# Mutating a helical minibinder against an EthD family reductase

The target, an EthD family reductase from Sphingomonas (possibly a single domain): MITVTITYPNVEGATFDWGYYQRVHLPMVGQKLSPFGLTMASVFRGVDTAGGGKPQFIAMCLLTFADEQSGRNAMESEGAGELGKDVAKFTNIQPVVQFNKPID

The starting binder, an 89-residue minibinder with four helices: SDPALVALMFQILFYLKYLSEEALKLIKGDEEKIKKGIKMLEVAERYRKEGKLSPEDRKFLEENIEFFEKLREEMERAFEEVMREYEKQ

The site runs along a helical stretch of the target, from Gly19 to Ser34, and through a loop into a strand bearing Thr39, Met40 and Ala41. It mixes nonpolar surface with polar side chains and accessible backbone. All structures here are computed, and every verdict on binding is a prediction rather than a measurement.

Each variant is built on the best design so far and compared with it. Residues belong to the binder unless identified as the target's.

## Variant 1

We combine p.Glu21Leu, p.Glu76Val and p.Tyr86Phe. Glu21 forms a salt bridge with target Arg23, and Glu76 grazes target Gln31. Tyr86 lies against target Gly19, Tyr20, Arg23 and Val24, hydrogen-bonding to that glycine's backbone.

The variant ranks far worse. Phe86 keeps the packing without the hydrogen bond, while Leu21 and Val76 make no lasting contact. The lost polar interactions probably matter, though their shares cannot be separated.

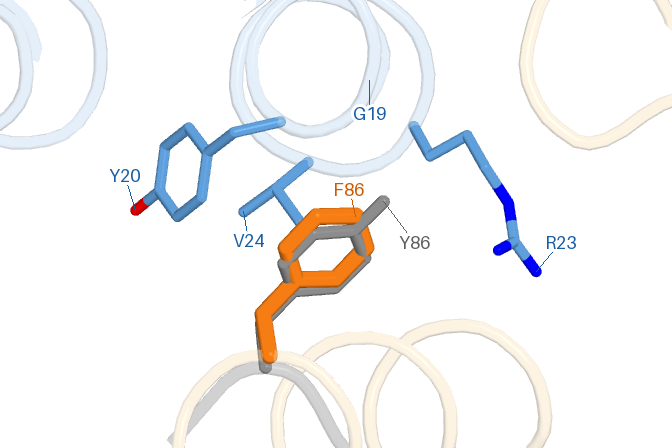
The p.Tyr86Phe mutation, with the old side chain gray, the new one orange, and target Gly19, Tyr20, Arg23 and Val24 blue. The close-ups each come from a single predicted structure, whose polar contacts are dashed; the text follows the consensus of the predictions, so the two can differ.

## Variant 2

In helix 2, p.Glu22Tyr replaces another salt-bridge partner of target Arg23.

This is predicted to be very harmful. Tyrosine only brushes the arginine, Leu19 loses its contact there, and Tyr86 loses its hydrogen bond. Despite a new salt bridge from Lys88 to target Asp17, a neutral ring seems a poor substitute for the carboxylate.

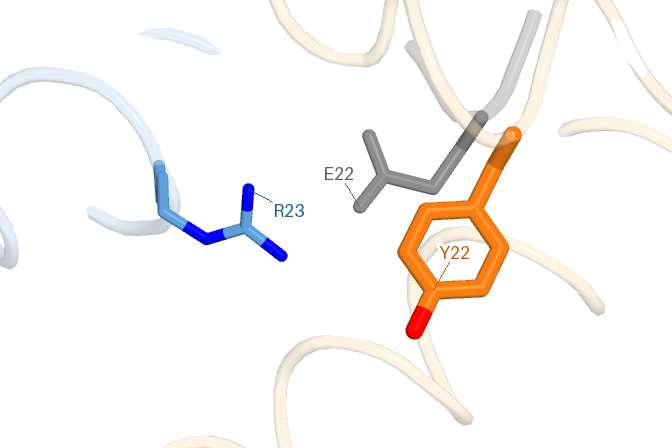
The p.Glu22Tyr mutation with target Arg23.

## Variant 3

Here p.Ala7Leu, p.Leu19Pro and p.Phe79Tyr come together. Ala7 skims target Ser34 and Pro35, the loop residue Leu19 rests on target Arg23 and Pro27, and Phe79 covers target Val24, Pro27, Met28 and Gln31.

The combination ranks much worse. Leu7 reaches target Pro35, but Pro19 makes only glancing contacts and Tyr79 gives up target Val24. Tyr15 and Tyr18 both leave target Pro27, suggesting that helix 1 sits less well.

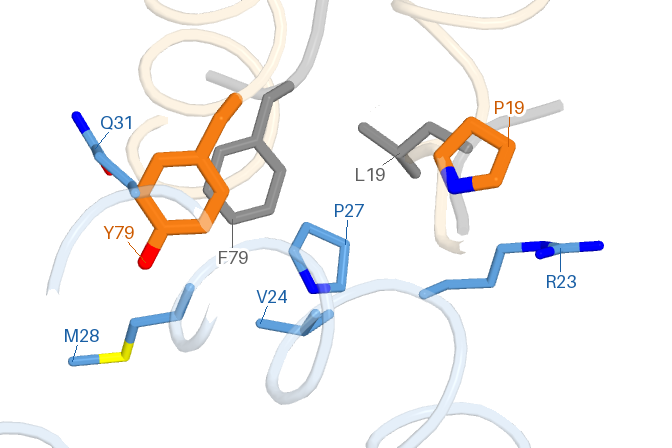
The p.Phe79Tyr and p.Leu19Pro mutations with target Arg23, Val24, Pro27, Met28 and Gln31.

## Variant 4

The mutations are p.Phe10Arg, p.Phe79Thr and p.Val82Gln. Phe10 lies on target Thr39, while in helix 4, Phe79 covers the patch around target Pro27 and Val82 meets target Arg23.

Together they are predicted to be strongly harmful. No reliable bound arrangement emerges, plausibly because three nonpolar contact residues turn polar at once.

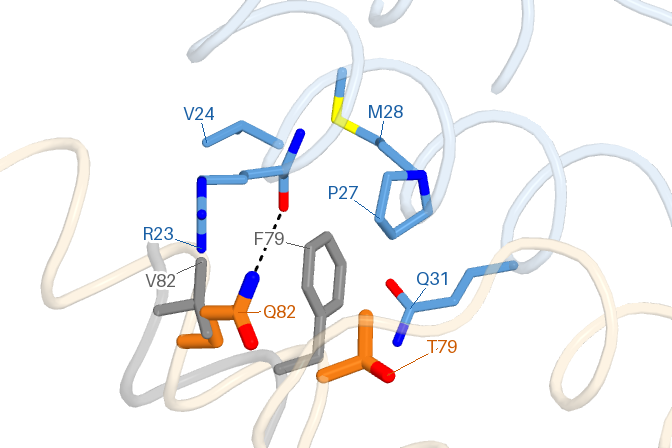
The p.Phe79Thr and p.Val82Gln mutations with target Arg23, Val24, Pro27, Met28 and Gln31.

## Variant 5

With p.Glu22Gly, the side chain that pairs with target Arg23 is removed altogether.

The design ranks worse. Gly22 has no stable contact and Leu19 again leaves the arginine, although Glu85 now pairs with it. Since both glycine and tyrosine fall short, the negative charge at position 22 probably matters.

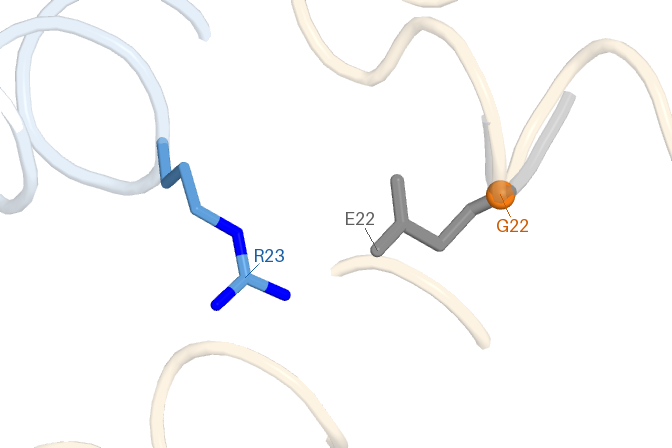
The p.Glu22Gly mutation with target Arg23.

## Variant 6

Helix 1 takes p.Phe10Thr, p.Gln11Lys and p.Phe14Trp. Phe10 touches target Thr39, Gln11 touches target Ser34, and Phe14 spans target Gly30, Leu38, Met40 and Ala41.

This set ranks far worse. Trp14 shifts toward the target helix and hydrogen-bonds to its Leu26 backbone, Thr10 moves to target Ser34 and Leu38, and Lys11 adds target Gln31. These plentiful contacts do not explain the drop, though positions 10 and 14 have abandoned target Thr39 and Met40.

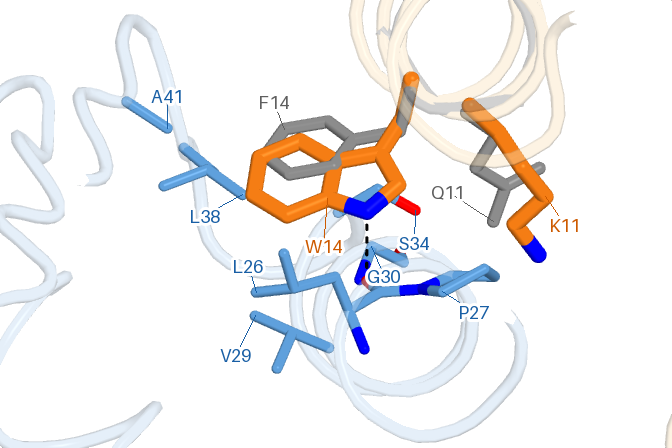
The p.Phe14Trp and p.Gln11Lys mutations with target Leu26, Pro27, Val29, Gly30, Ser34, Leu38 and Ala41.

## Variant 7

Helix 4 receives p.Glu76Arg, p.Phe79Val and p.Tyr86Lys. Glu76 sits at the edge of target Gln31, and the two rings cover the target helix from Gly19 to Gln31.

The predicted effect is very harmful, and the binder has no dependable placement. Losing both rings likely strips away much packing, and the added positive charge may suit target Arg23 poorly.

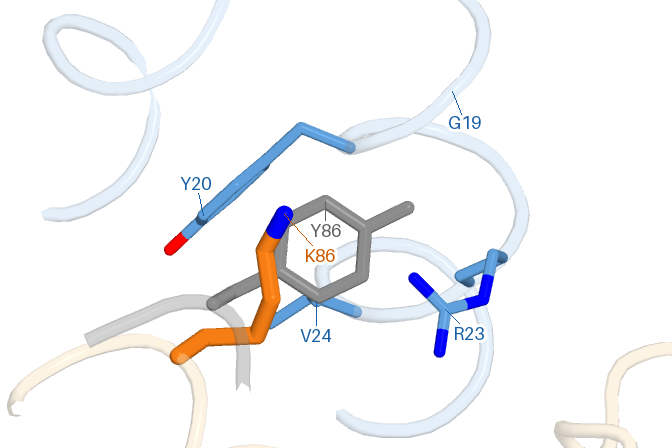
The p.Tyr86Lys mutation with target Gly19, Tyr20, Arg23 and Val24.

## Variant 8

This variant carries p.Phe10Tyr, p.Tyr15Arg and p.Glu85Asn. Phe10 rests on target Thr39, Tyr15 rests on target Pro27, and Glu85 just reaches target Arg23.

It ranks much worse. The modelled complex is too uncertain for contacts to be read, so the cause remains open.

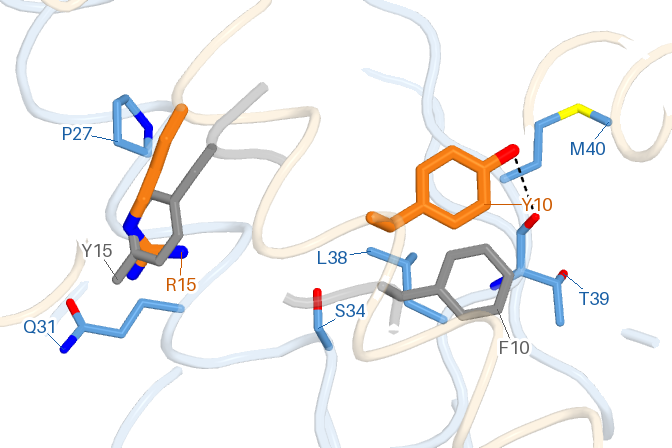
The p.Phe10Tyr and p.Tyr15Arg mutations with target Pro27, Gln31, Ser34, Leu38, Thr39 and Met40.

## Variant 9

The mutation p.Gln11Glu turns an amide lying against target Ser34 into a similarly sized carboxylate.

It is predicted to be helpful and is carried forward. Glu11 settles against target Gln31, and its backbone hydrogen-bonds to target Ser34. Tyr15 and Glu76 both gain hydrogen bonds to that glutamine, so the benefit may come from a better-organized polar cluster.

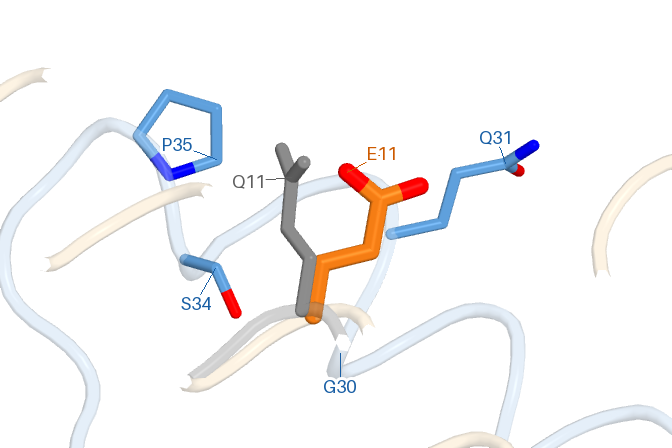
The p.Gln11Glu mutation with target Gly30, Gln31, Ser34 and Pro35.

## Variant 10

Next come p.Phe10Arg, p.Glu11Asp and p.Glu22His. The outgoing residues contact target Thr39, target Gln31 and Ser34, and target Arg23, respectively.

The result ranks far worse, with no trustworthy binding geometry. Losing the charge at position 22 fits the earlier variants, but the other two mutations could also contribute.

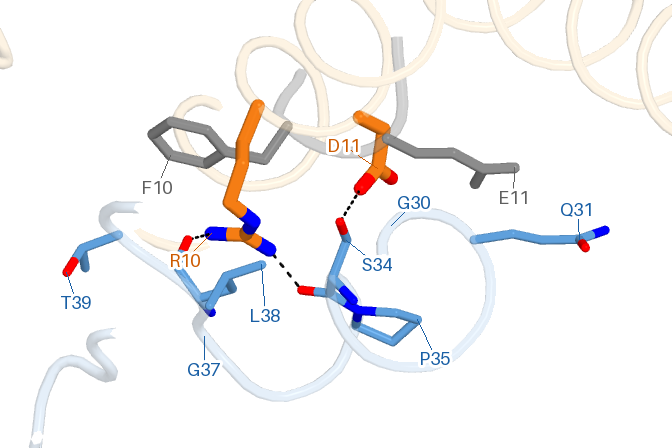
The p.Phe10Arg and p.Glu11Asp mutations with target Gly30, Gln31, Ser34, Pro35, Gly37, Leu38 and Thr39.

## Variant 11

We introduce p.Pro3Arg, p.Tyr18Phe and p.Ser20Pro. Neither Pro3 nor Ser20 has a persistent target contact, while Tyr18 leans on target Leu26 and Pro27.

The variant ranks better and becomes the best design so far. Arg3 hydrogen-bonds to the backbone of target Pro35, and Phe18 extends its packing to target Ala41 and Val43. Phe14 adds target Thr39, while Tyr15 leaves target Pro27. Phenylalanine may suit the nonpolar surroundings, and Pro20, which makes no steady contact, may stiffen the start of helix 2, but none of the three is tested alone.

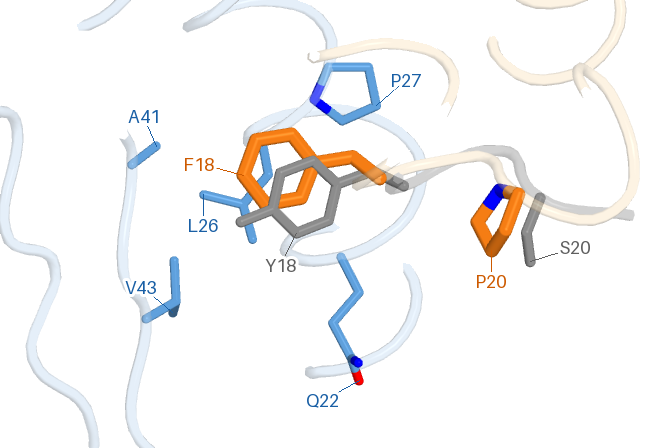
The p.Tyr18Phe and p.Ser20Pro mutations with target Gln22, Leu26, Pro27, Ala41 and Val43.

## Variant 12

With p.Phe79His, a smaller, polar ring replaces the one covering target Val24, Pro27, Met28 and Gln31.

The swap is predicted to be harmless but brings no gain, and is not kept. His79 retains the first three contacts and hydrogen-bonds to the backbone of target Arg23 and Val24. That may offset its lost contact with target Gln31 and the loss of Tyr15's hydrogen bond there.

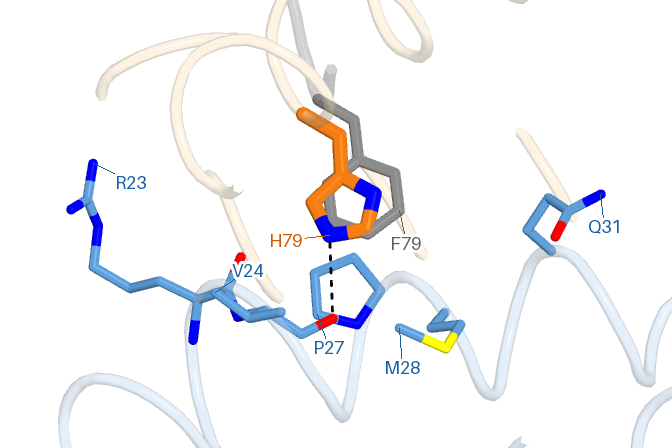
The p.Phe79His mutation with target Arg23, Val24, Pro27, Met28 and Gln31.

## Variant 13

In the loop, p.Leu19Val shortens a side chain that bridges target Arg23 and Pro27.

This one ranks worse. Val19 holds only the proline, and Phe14 trades target Ala41 for Ser34. Leucine's extra reach is probably needed to span both residues.

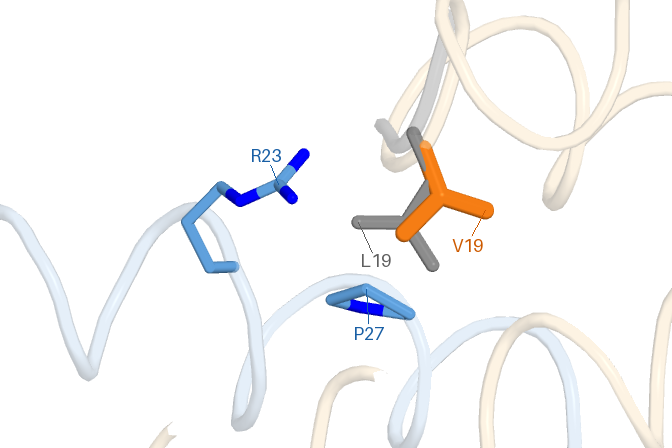
The p.Leu19Val mutation with target Arg23 and Pro27.

## Variant 14

Now p.Ala7Gly and p.Phe14Ile accompany p.Phe79His. Ala7 grazes target Ser34 and Pro35, Phe14 contacts target Gly30 and Leu38 through Ala41, and Phe79 covers its patch around target Pro27.

The variant ranks about the same, and none of its mutations is kept. Ile14 retains only target Gly30 and Leu38, Gly7 brushes target Ser34, and Arg3 and Tyr15 lose their hydrogen bonds. His79 bonds to the backbone of target Val24 and Phe18 gains target Gln22, which may compensate.

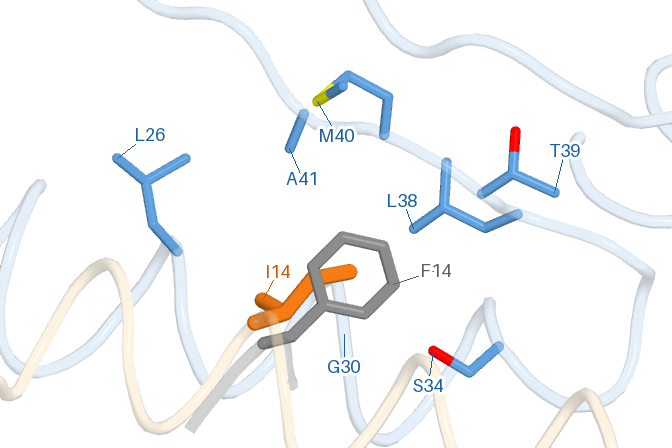
The p.Phe14Ile mutation with target Leu26, Gly30, Ser34, Leu38, Thr39, Met40 and Ala41.

## Variant 15

The mutation p.Tyr15His replaces a residue that hydrogen-bonds to target Gln31.

It is predicted to be harmful. His15 makes no lasting contact, and Glu76 also loses its bond to the glutamine. Histidine is probably too short here: in variants 12 and 14, Tyr15 loses its hydrogen bond but can still reach target Pro27.

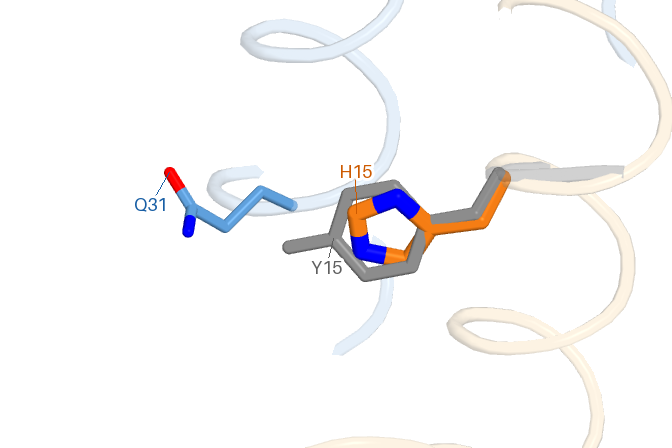
The p.Tyr15His mutation with target Gln31.

## Variant 16

In helix 3, p.Lys49Arg alters a residue with no regular target contact.

The ranking is essentially unchanged, and Lys49 stays. Arg49 makes no steady contact either, so conserving the charge here likely leaves the interface undisturbed.

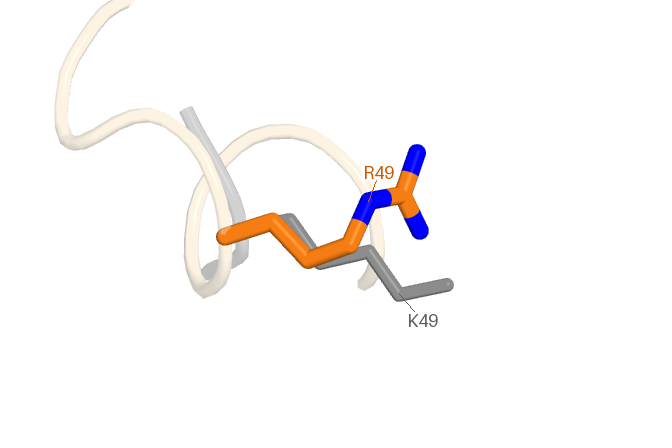
The p.Lys49Arg mutation, with no target residue near enough to be drawn.

## The best design

Variant 11 is best overall, carrying p.Pro3Arg, p.Gln11Glu, p.Tyr18Phe and p.Ser20Pro. It ranks far better than the start, and its interface is modelled with confidence.

Its sequence is: SDRALVALMFEILFYLKFLPEEALKLIKGDEEKIKKGIKMLEVAERYRKEGKLSPEDRKFLEENIEFFEKLREEMERAFEEVMREYEKQ

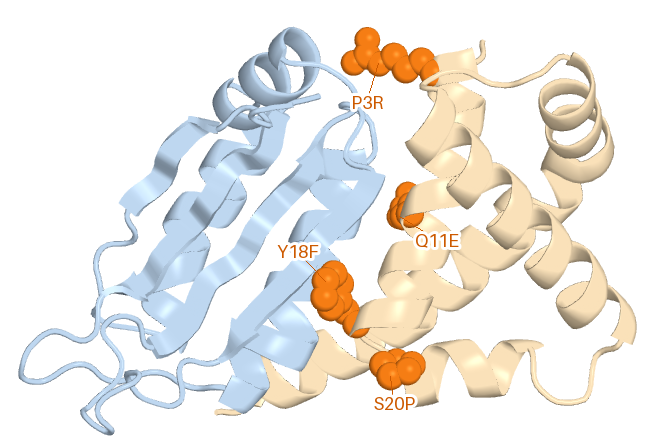
The final complex, with the target pale blue, the binder pale orange, and side chains that differ from the start as orange spheres.

## What this target wants from a binder

Along the target helix, the predictions favor glutamate at binder position 22 to pair with target Arg23, and leucine at 19 to bridge that arginine and target Pro27. Around target Gln31, they favor Glu11 and the reach of Tyr15, with Glu76 adding a hydrogen bond. These preferences at 11, 15, 19 and 22 are the best supported, because each rests on single mutations.

Nonpolar packing comes from Phe10, Phe14, Phe18, Phe79, Val82 and Tyr86. Histidine also serves at 79, and isoleucine is tolerated at 14 in one combination. Arg3 bonds to the target's loop backbone, while the untested Lys17, Tyr47 and Arg48 engage its strand.

The predictions argue against neutralizing position 22, shortening 15 or 19, or replacing several packing residues at once with small or charged ones. More contacts alone do not ensure better predicted binding.